# The Phe32 strand of bS16 and a nanobody that covers it

The target is the bacterial small ribosomal subunit protein bS16, and the binder is a nanobody. The site poses a mixed chemical problem. Greasy and aromatic side chains lie on strands, surrounded by many arginines and a few acidic residues. A binder has to cover the greasy part without setting its own positive charges against the target's, and it has to place acids where they can pair. All structures and binding outcomes below come from computation; none was measured in a laboratory.

Target sequence: MVVIRLSRGGAKDRPFYNVVVTDSRNRRDGRFIERVGFYDPSAKEGAEGVRFKLDRVNHWVGVGAQVSDTVARLLKGYKPAAA

Starting nanobody, the first template: QVQLVESGGGLVQAGGSLRLSCAASGSTSSVDQYGWYRQAPGKERELVAAIRSRDGSTYYADSVKGRFTISRDNAKNTVYLQMNSLKPEDTAVYYCAAMSLRERYDYWGQGTQVTVSS

Modelled complex:
Amino acid sequence: MVVIRLSRGGAKDRPFYNVVVTDSRNRRDGRFIERVGFYDPSAKEGAEGVRFKLDRVNHWVGVGAQVSDTVARLLKGYKPAAA
Amino acid sequence: QVQLVESGGGLVQAGGSLRLSCAASGSTSSVDQYGWYRQAPGKERELVAAIRSRDGSTYYADSVKGRFTISRDNAKNTVYLQMNSLKPEDTAVYYCAAMSLRERYDYWGQGTQVTVSS
């Protein structure tokens, strides 16, 4: 089963999350298929705090990947830069 | 900062083979995964194959499994894509990408054209 989820990638006291496509069977070893974005809750003003590679996300959803609740909320509010 | 330079593209007949190379330079020790992507005219960019720096584990898109092999020469900081049994559907610009889990953005090469004639 393929899942799009957040994976912690930042420093211990400064969270930074990668948006990764994973096989749910590999969750403990940190393996992933593809990074399709990031979420930086500590992003400074003017810096990008969230980004999705929407074409890649849409591909995986189209082939049956599940999306974690947290990623779904981020996607719902996501407004990519014009073109 | 990582720079990626692809080479090895060209024109090949269906059934033939090509080997793409991606030479990486710069802060390459921070790269967690390399990937080959491709984009045909009018189509979205798709992931073809990926290789994890830490343990060498690989991923292949279903459309290329059994025909393409990704590999890495750590000493040369070079990633390869061996493409066998090529089909016209493999015609695309192929891009090398490098990803660090500690950085917001991926690094991309300029792309190399692969054209497979019938």

Residues are numbered sequentially along each chain, not by an antibody scheme. Each step tested two mutations on the template, the best design so far. A pair joined the template only if it was predicted to bind better.

## Tyr59 in CDR2 and Ser100 in CDR3

Step 1 combined Y59N with S100T. Bottom line on Y59N plus S100T: much poorer predicted binding than the template. Binder Tyr59 had packed on target Ile33 and Trp60, and the backbone of Ser100 had hydrogen-bonded to Arg35. The model found no reliable placement for the variant. Asparagine is smaller and more polar than tyrosine, which probably suited that greasy patch less well, but S100T may have contributed.

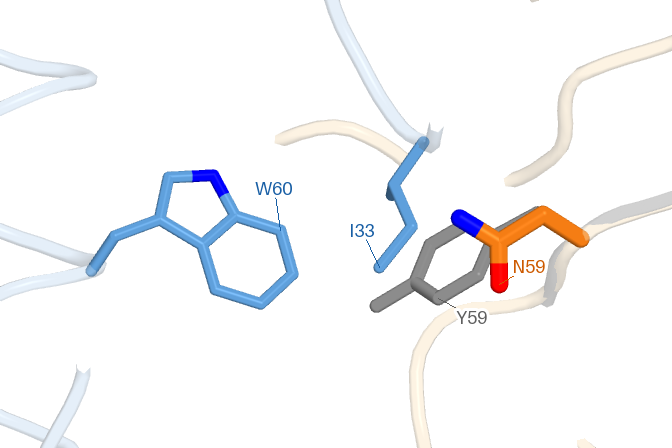
Close-up of Y59N laid onto the earlier design's pose, with the old side chain in gray, the new one in orange and target residues Ile33 and Trp60 in blue. Each close-up shows one of several predicted models, with close polar atoms joined by dashes; some don't hold up in repeat predictions, and the text doesn't count them.

## Ser100 with the end of CDR3

Step 2 logged the variant S100W plus Y105Q; outcome: binder likely looser than the template, by prediction. Trp100 kept the backbone hydrogen bond to Arg35. At 105, the tyrosine had packed on target Phe38 and Arg51 and hydrogen-bonded to Glu48, whereas Gln105 made only slight contact with Arg35. Losing the aromatic ring is a plausible reason, though the two mutations were not separated.

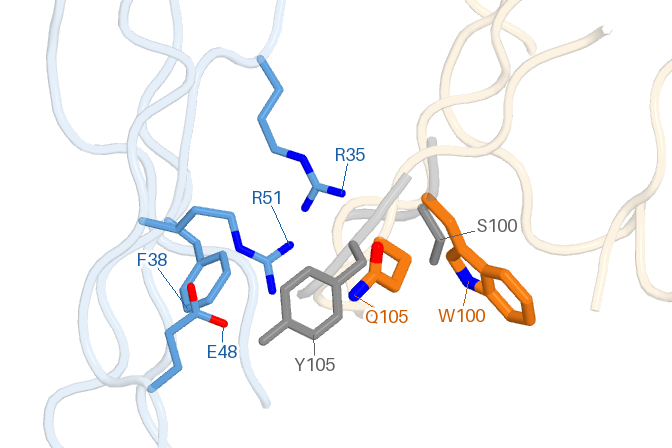
Close-up of S100W and Y105Q with target residues Arg35, Phe38, Glu48 and Arg51.

Step 3 paired S100L with R104A. With S100L and R104A, the overall complex was predicted to be more loosely bound than the template. Leu100 again kept the backbone bond to Arg35. Ala104 still packed on Phe16 and Phe38, but the salt bridge from Arg104 to target Asp40 and its hydrogen bond to the backbone of Glu48 were gone. The lost charge pairing probably mattered.

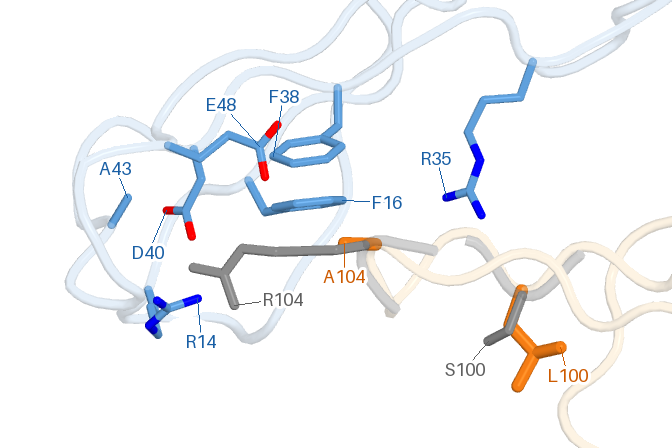
Close-up of S100L and R104A with target residues including Phe16, Phe38, Asp40 and Glu48.

## Positions 33 and 50, facing Phe32 and Ile33

Step 4 joined Q33N in CDR1 to A50V in CDR2. Bottom line on Q33N plus A50V: improved predicted binding, so both entered the template. Gln33 had packed on target Phe32 and hydrogen-bonded to the backbone of Ile33; the shorter Asn33 kept the packing and bonded to the backbone of Phe32 instead. Val50, like Ala50, only grazed Ile33. Elsewhere, Asp32 now packed on Phe32 and Arg52 formed a salt bridge with Asp29. The gain cannot be assigned to either mutation alone.

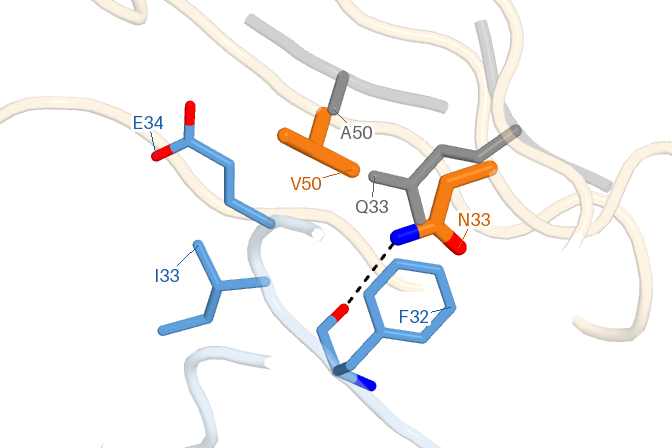
Close-up of Q33N and A50V with target residues Phe32, Ile33 and Glu34.

## Leu101 and Glu103 in CDR3, and Arg52 in CDR2

Step 5 logged the variant L101P plus E103L; outcome: binder likely far looser than the new template, by prediction. Leu101 had packed on target Asn18 and Phe32, with a backbone hydrogen bond to Asn18, and the backbone of Glu103 had bonded to Arg35. No dependable pose emerged for the variant. Proline's rigidity at 101 may have disturbed this stretch.

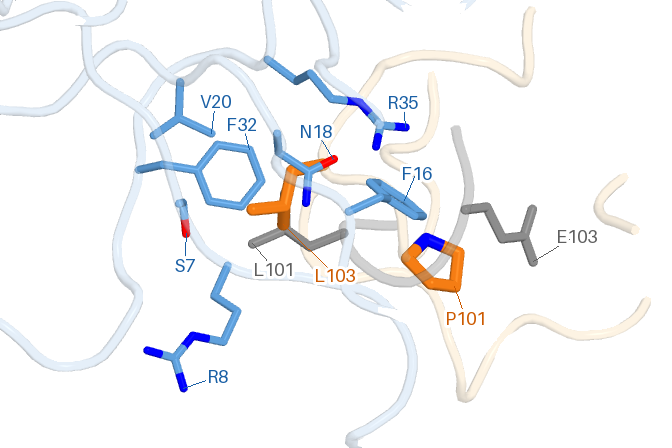
Close-up of L101P and E103L laid onto the earlier design's pose, with target residues including Asn18, Phe32 and Arg35.

Step 6 tested L101I with E103N. With L101I and E103N, the overall complex was predicted to be far more loosely bound than the template. Yet Ile101 and Asn103 kept all the listed contacts of the residues they replaced. The losses lay nearby: Leu47 no longer packed on Glu34, and Arg104 and Tyr105 no longer packed on Phe38. Contacts at the mutated positions do not explain the size of the drop.

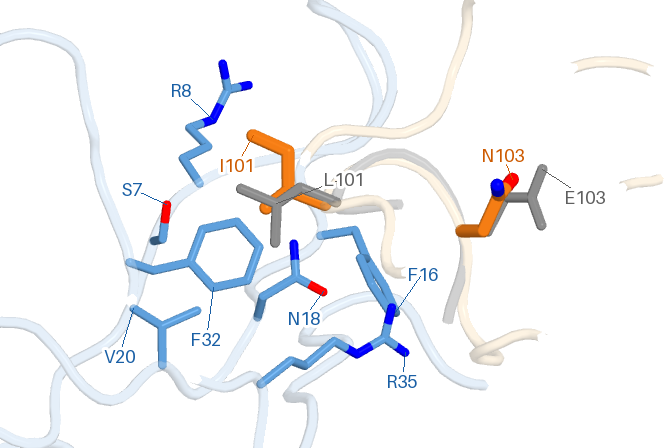
Close-up of L101I and E103N with target residues including Asn18, Phe32 and Arg35.

Step 7 combined R52H with S100K. Bottom line on R52H plus S100K: predicted binding about the same as the template, which stayed as it was. Arg52 had bonded to Asp29 through a salt bridge and a backbone hydrogen bond, but it also sat close to the like-charged Arg31. His52 kept only the packing on Arg31. Losing an attraction and a repulsion together may have balanced out. Lys100 kept the backbone bond to Arg35.

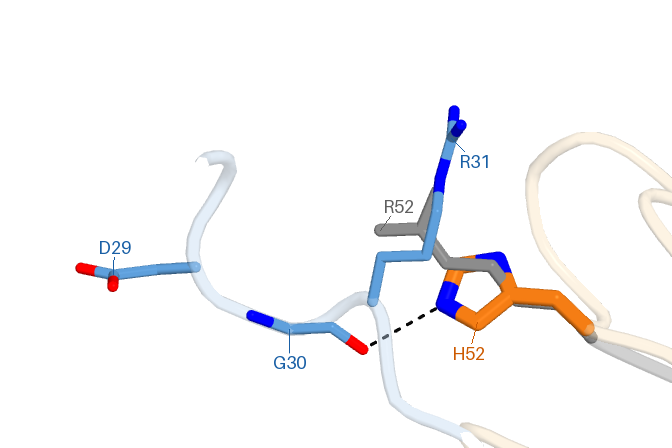
Close-up of R52H with target residues Asp29, Gly30 and Arg31.

Step 8 logged the variant L101N plus E103R; outcome: binder likely far looser than the template, by prediction. Asn101 actually gained hydrogen bonds, to the side chains of Ser7 and Asn18 and the backbone of Arg8, while still packing on Asn18 and Phe32. Arg103 lost the backbone bond to Arg35 and only brushed that residue. Another positive charge beside Arg35 was probably unwelcome; the extra polar contacts at 101 did not rescue the pair.

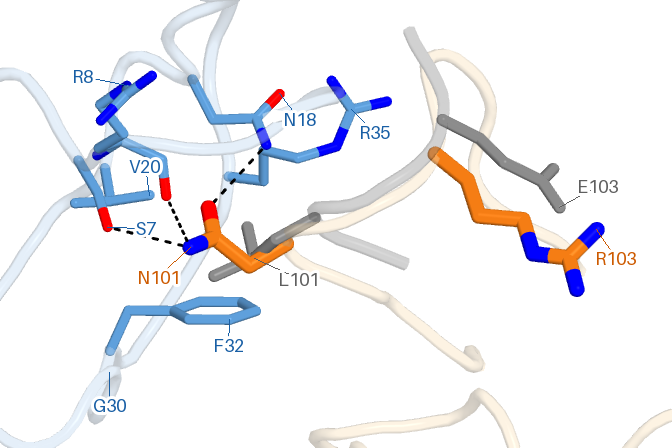
Close-up of L101N and E103R with target residues including Ser7, Asn18, Phe32 and Arg35.

## Arg104 and its neighbors

Step 9 placed two tryptophans, R104W and Y105W. With R104W and Y105W, the overall complex was predicted to be far more loosely bound than the template. Arg104 had packed on Phe16 and Phe38 and paired with Asp40; Tyr105 had packed on Phe38 and Arg51 and bonded to Glu48. The model could not place the variant with confidence. Tryptophan cannot replace arginine's charge, and two such bulky side chains may have crowded the site.

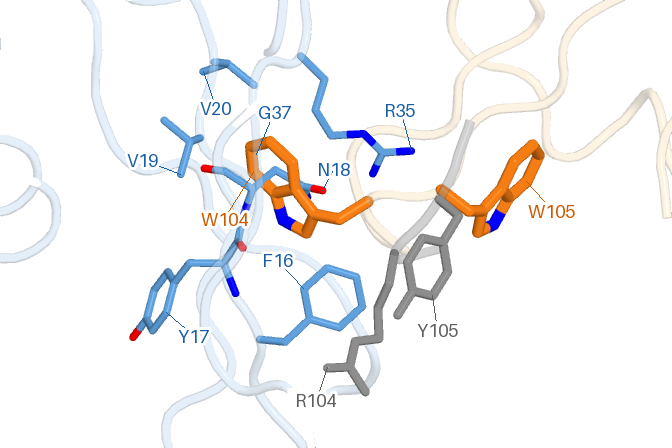
Close-up of R104W and Y105W laid onto the earlier design's pose, with target residues including Phe16, Asn18 and Arg35.

Step 10 introduced two acids, S100D and R104D. Bottom line on S100D plus R104D: much poorer predicted binding than the template. Again the pose was unreliable. At 104 the charge was reversed, so a residue that had attracted target Asp40 would be expected to repel it.

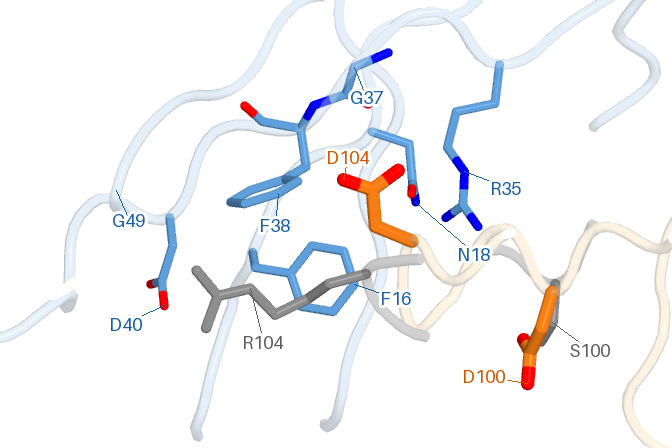
Close-up of S100D and R104D laid onto the earlier design's pose, with target residues including Phe16, Arg35 and Asp40.

Step 11 logged the variant N33W plus R104Y; outcome: binder likely far looser than the template, by prediction. Asn33 had packed on Phe32 and bonded to its backbone, and no trustworthy pose replaced that arrangement. Tyr104 lacks the charge that paired with Asp40, while Trp33 is much larger than asparagine. Either could have done the damage.

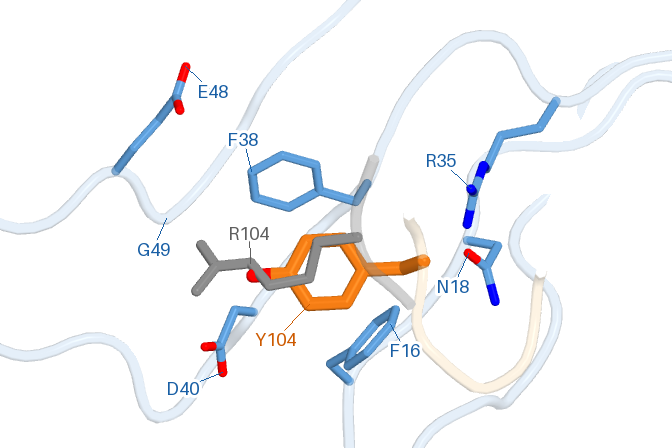
Close-up of R104Y laid onto the earlier design's pose, with target residues including Phe16, Phe38 and Asp40.

Step 12 tested R104L with D106Q. With R104L and D106Q, the overall complex was predicted to be far more loosely bound than the template. Asp106 had formed salt bridges with target Arg35 and Lys53, alongside the one from Arg104 to Asp40. Both replacements are uncharged, so neither could restore these pairings, and the variant's placement was uncertain.

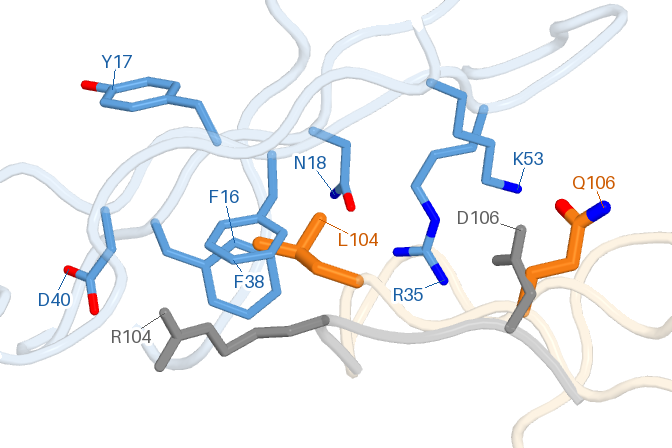
Close-up of R104L and D106Q laid onto the earlier design's pose, with target residues including Arg35, Asp40 and Lys53.

Step 13 put leucine at both neighbors, R104L and Y105L. Bottom line on R104L plus Y105L: much poorer predicted binding than the template, with no settled pose. Leucine is greasy, but it offers neither the charge that met Asp40 nor the polar group that met Glu48, a likely weakness of this pair.

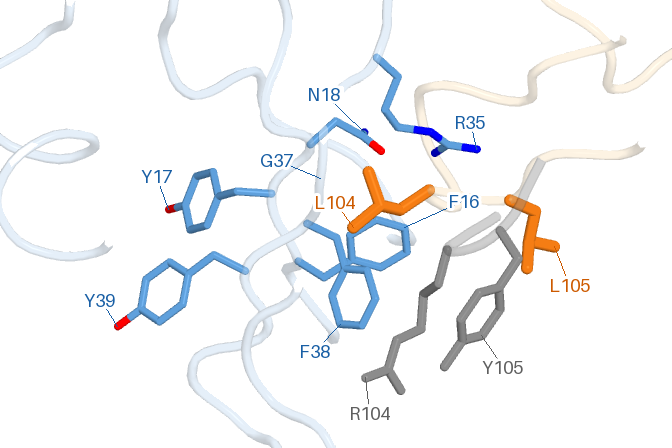
Close-up of R104L and Y105L laid onto the earlier design's pose, with target residues including Phe16, Arg35 and Phe38.

Step 14 logged the variant L101Y plus Y105A; outcome: binder likely far looser than the template, by prediction. The model lost confidence in the placement here too. Tyr101 was larger than the leucine that had packed on Asn18 and Phe32, and Ala105 gave up an aromatic ring. A poor fit at 101 is possible, but the pair leaves the cause open.

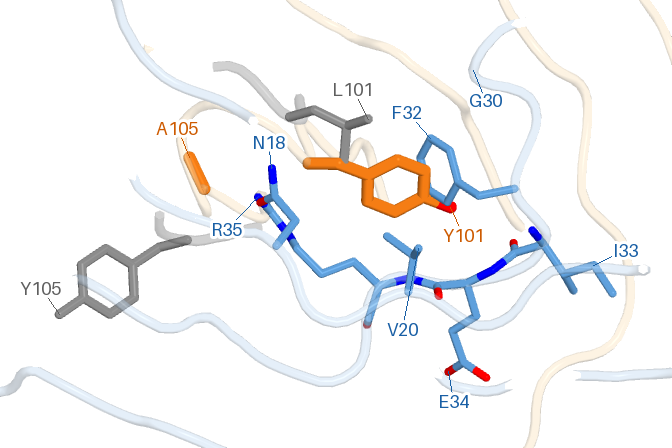
Close-up of L101Y and Y105A laid onto the earlier design's pose, with target residues including Asn18, Phe32 and Arg35.

Step 15 combined L101I with R104L. With L101I and R104L, the overall complex was predicted to be far more loosely bound than the template. Ile101 had held its contacts in step 6, but beside Leu104 no firm pose remained. The missing positive charge opposite Asp40 is again a plausible contributor.

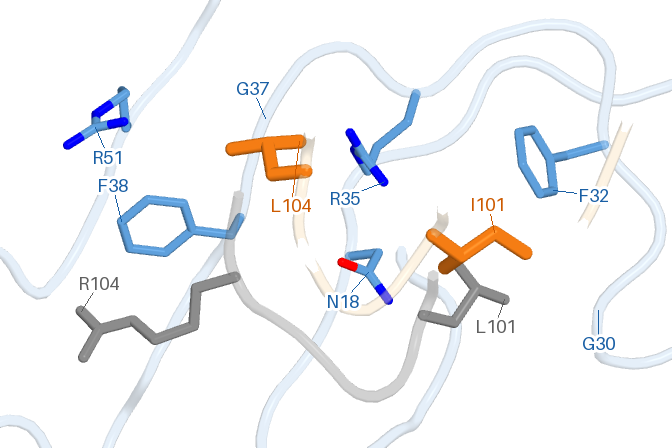
Close-up of L101I and R104L with target residues including Asn18, Phe32, Arg35 and Phe38.

## Arg52 with Tyr105 and Glu103

Step 16 paired R52N with Y105T. Bottom line on R52N plus Y105T: predicted binding about the same as the template, which was kept. Asn52 hardly reached Gly30 and Arg31, and Thr105 made little contact with Arg35. Many listed contacts vanished at little predicted cost. At 52, relief from the like charge of Arg31 may have offset the lost pairing with Asp29.

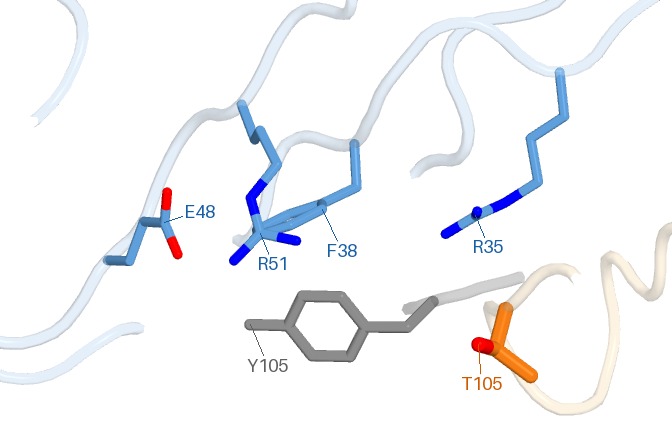
Close-up of Y105T with target residues Arg35, Phe38, Glu48 and Arg51.

Step 17 logged the variant R52Y plus E103P; outcome: binder likely tighter than the template, by prediction, and both mutations were carried forward. Tyr52 packed on Arg31 and Phe32 and hydrogen-bonded to the backbone of Phe32. An uncharged aromatic plausibly suits this spot better than arginine. Pro103 had no steady target contact. The whole pose also shifted, and Glu44 gained a hydrogen bond to His59, so the gain cannot be credited to Tyr52 alone.

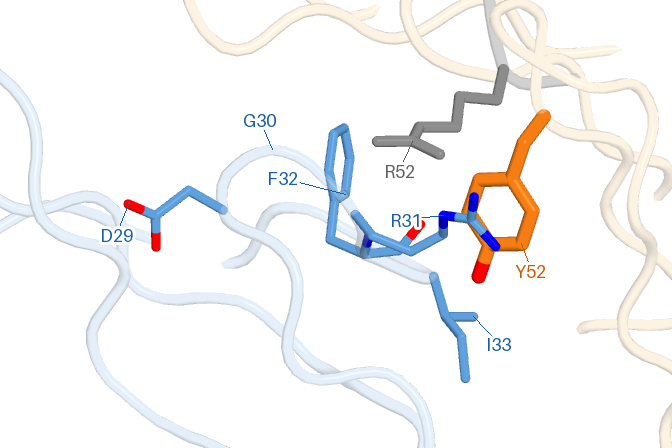
Close-up of R52Y with target residues including Asp29, Arg31 and Phe32.

The best design overall was therefore the step 17 variant, carrying Q33N, A50V, R52Y and E103P. It was predicted to bind far better than the start, with moderate confidence in its interface.

Final nanobody: QVQLVESGGGLVQAGGSLRLSCAASGSTSSVDNYGWYRQAPGKERELVAVIYSRDGSTYYADSVKGRFTISRDNAKNTVYLQMNSLKPEDTAVYYCAAMSLRPRYDYWGQGTQVTVSS

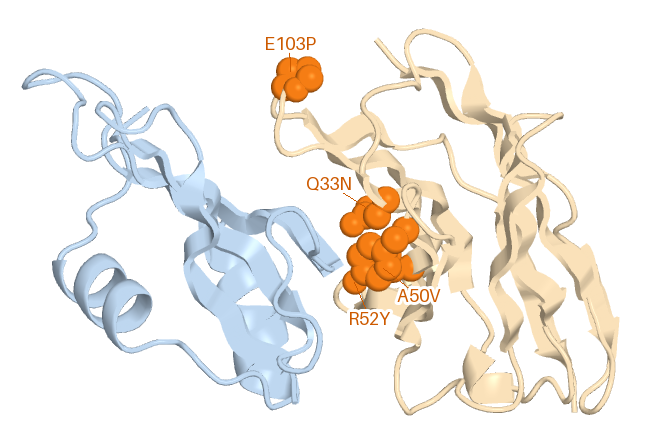
The whole final complex, with the target in pale blue, the binder in pale orange and the side chains that differ from the start as orange spheres.

## What this target wants from a binder

The predictions favored a binder centered on target Phe32. Position 33 suited a small polar side chain, asparagine, and position 52 an uncharged aromatic, tyrosine; histidine and asparagine at 52 were merely tolerated. Both gains came in pairs, with A50V and E103P.

Leucine is the safest choice at 101: proline, isoleucine, asparagine and tyrosine all appeared in much poorer pairs. Tyrosine at 59 and aspartate at 106 also look worth keeping, though each was tested only once, with a partner.

Every replacement of Arg104 accompanied a loss, which favors keeping it. Its pairing with Asp40 was absent from the final pose, however, so its role there is less clear. Tyr105 seems less strict, since threonine was tolerated alongside R52N. At 103, proline was accepted with R52Y, while leucine, asparagine and arginine fared badly beside changes at 101.

The things to avoid are acids facing Asp40, extra positive charge near Arg31 or Arg35, and trust in contact counts alone: some variants kept or gained contacts and were still predicted to bind much worse.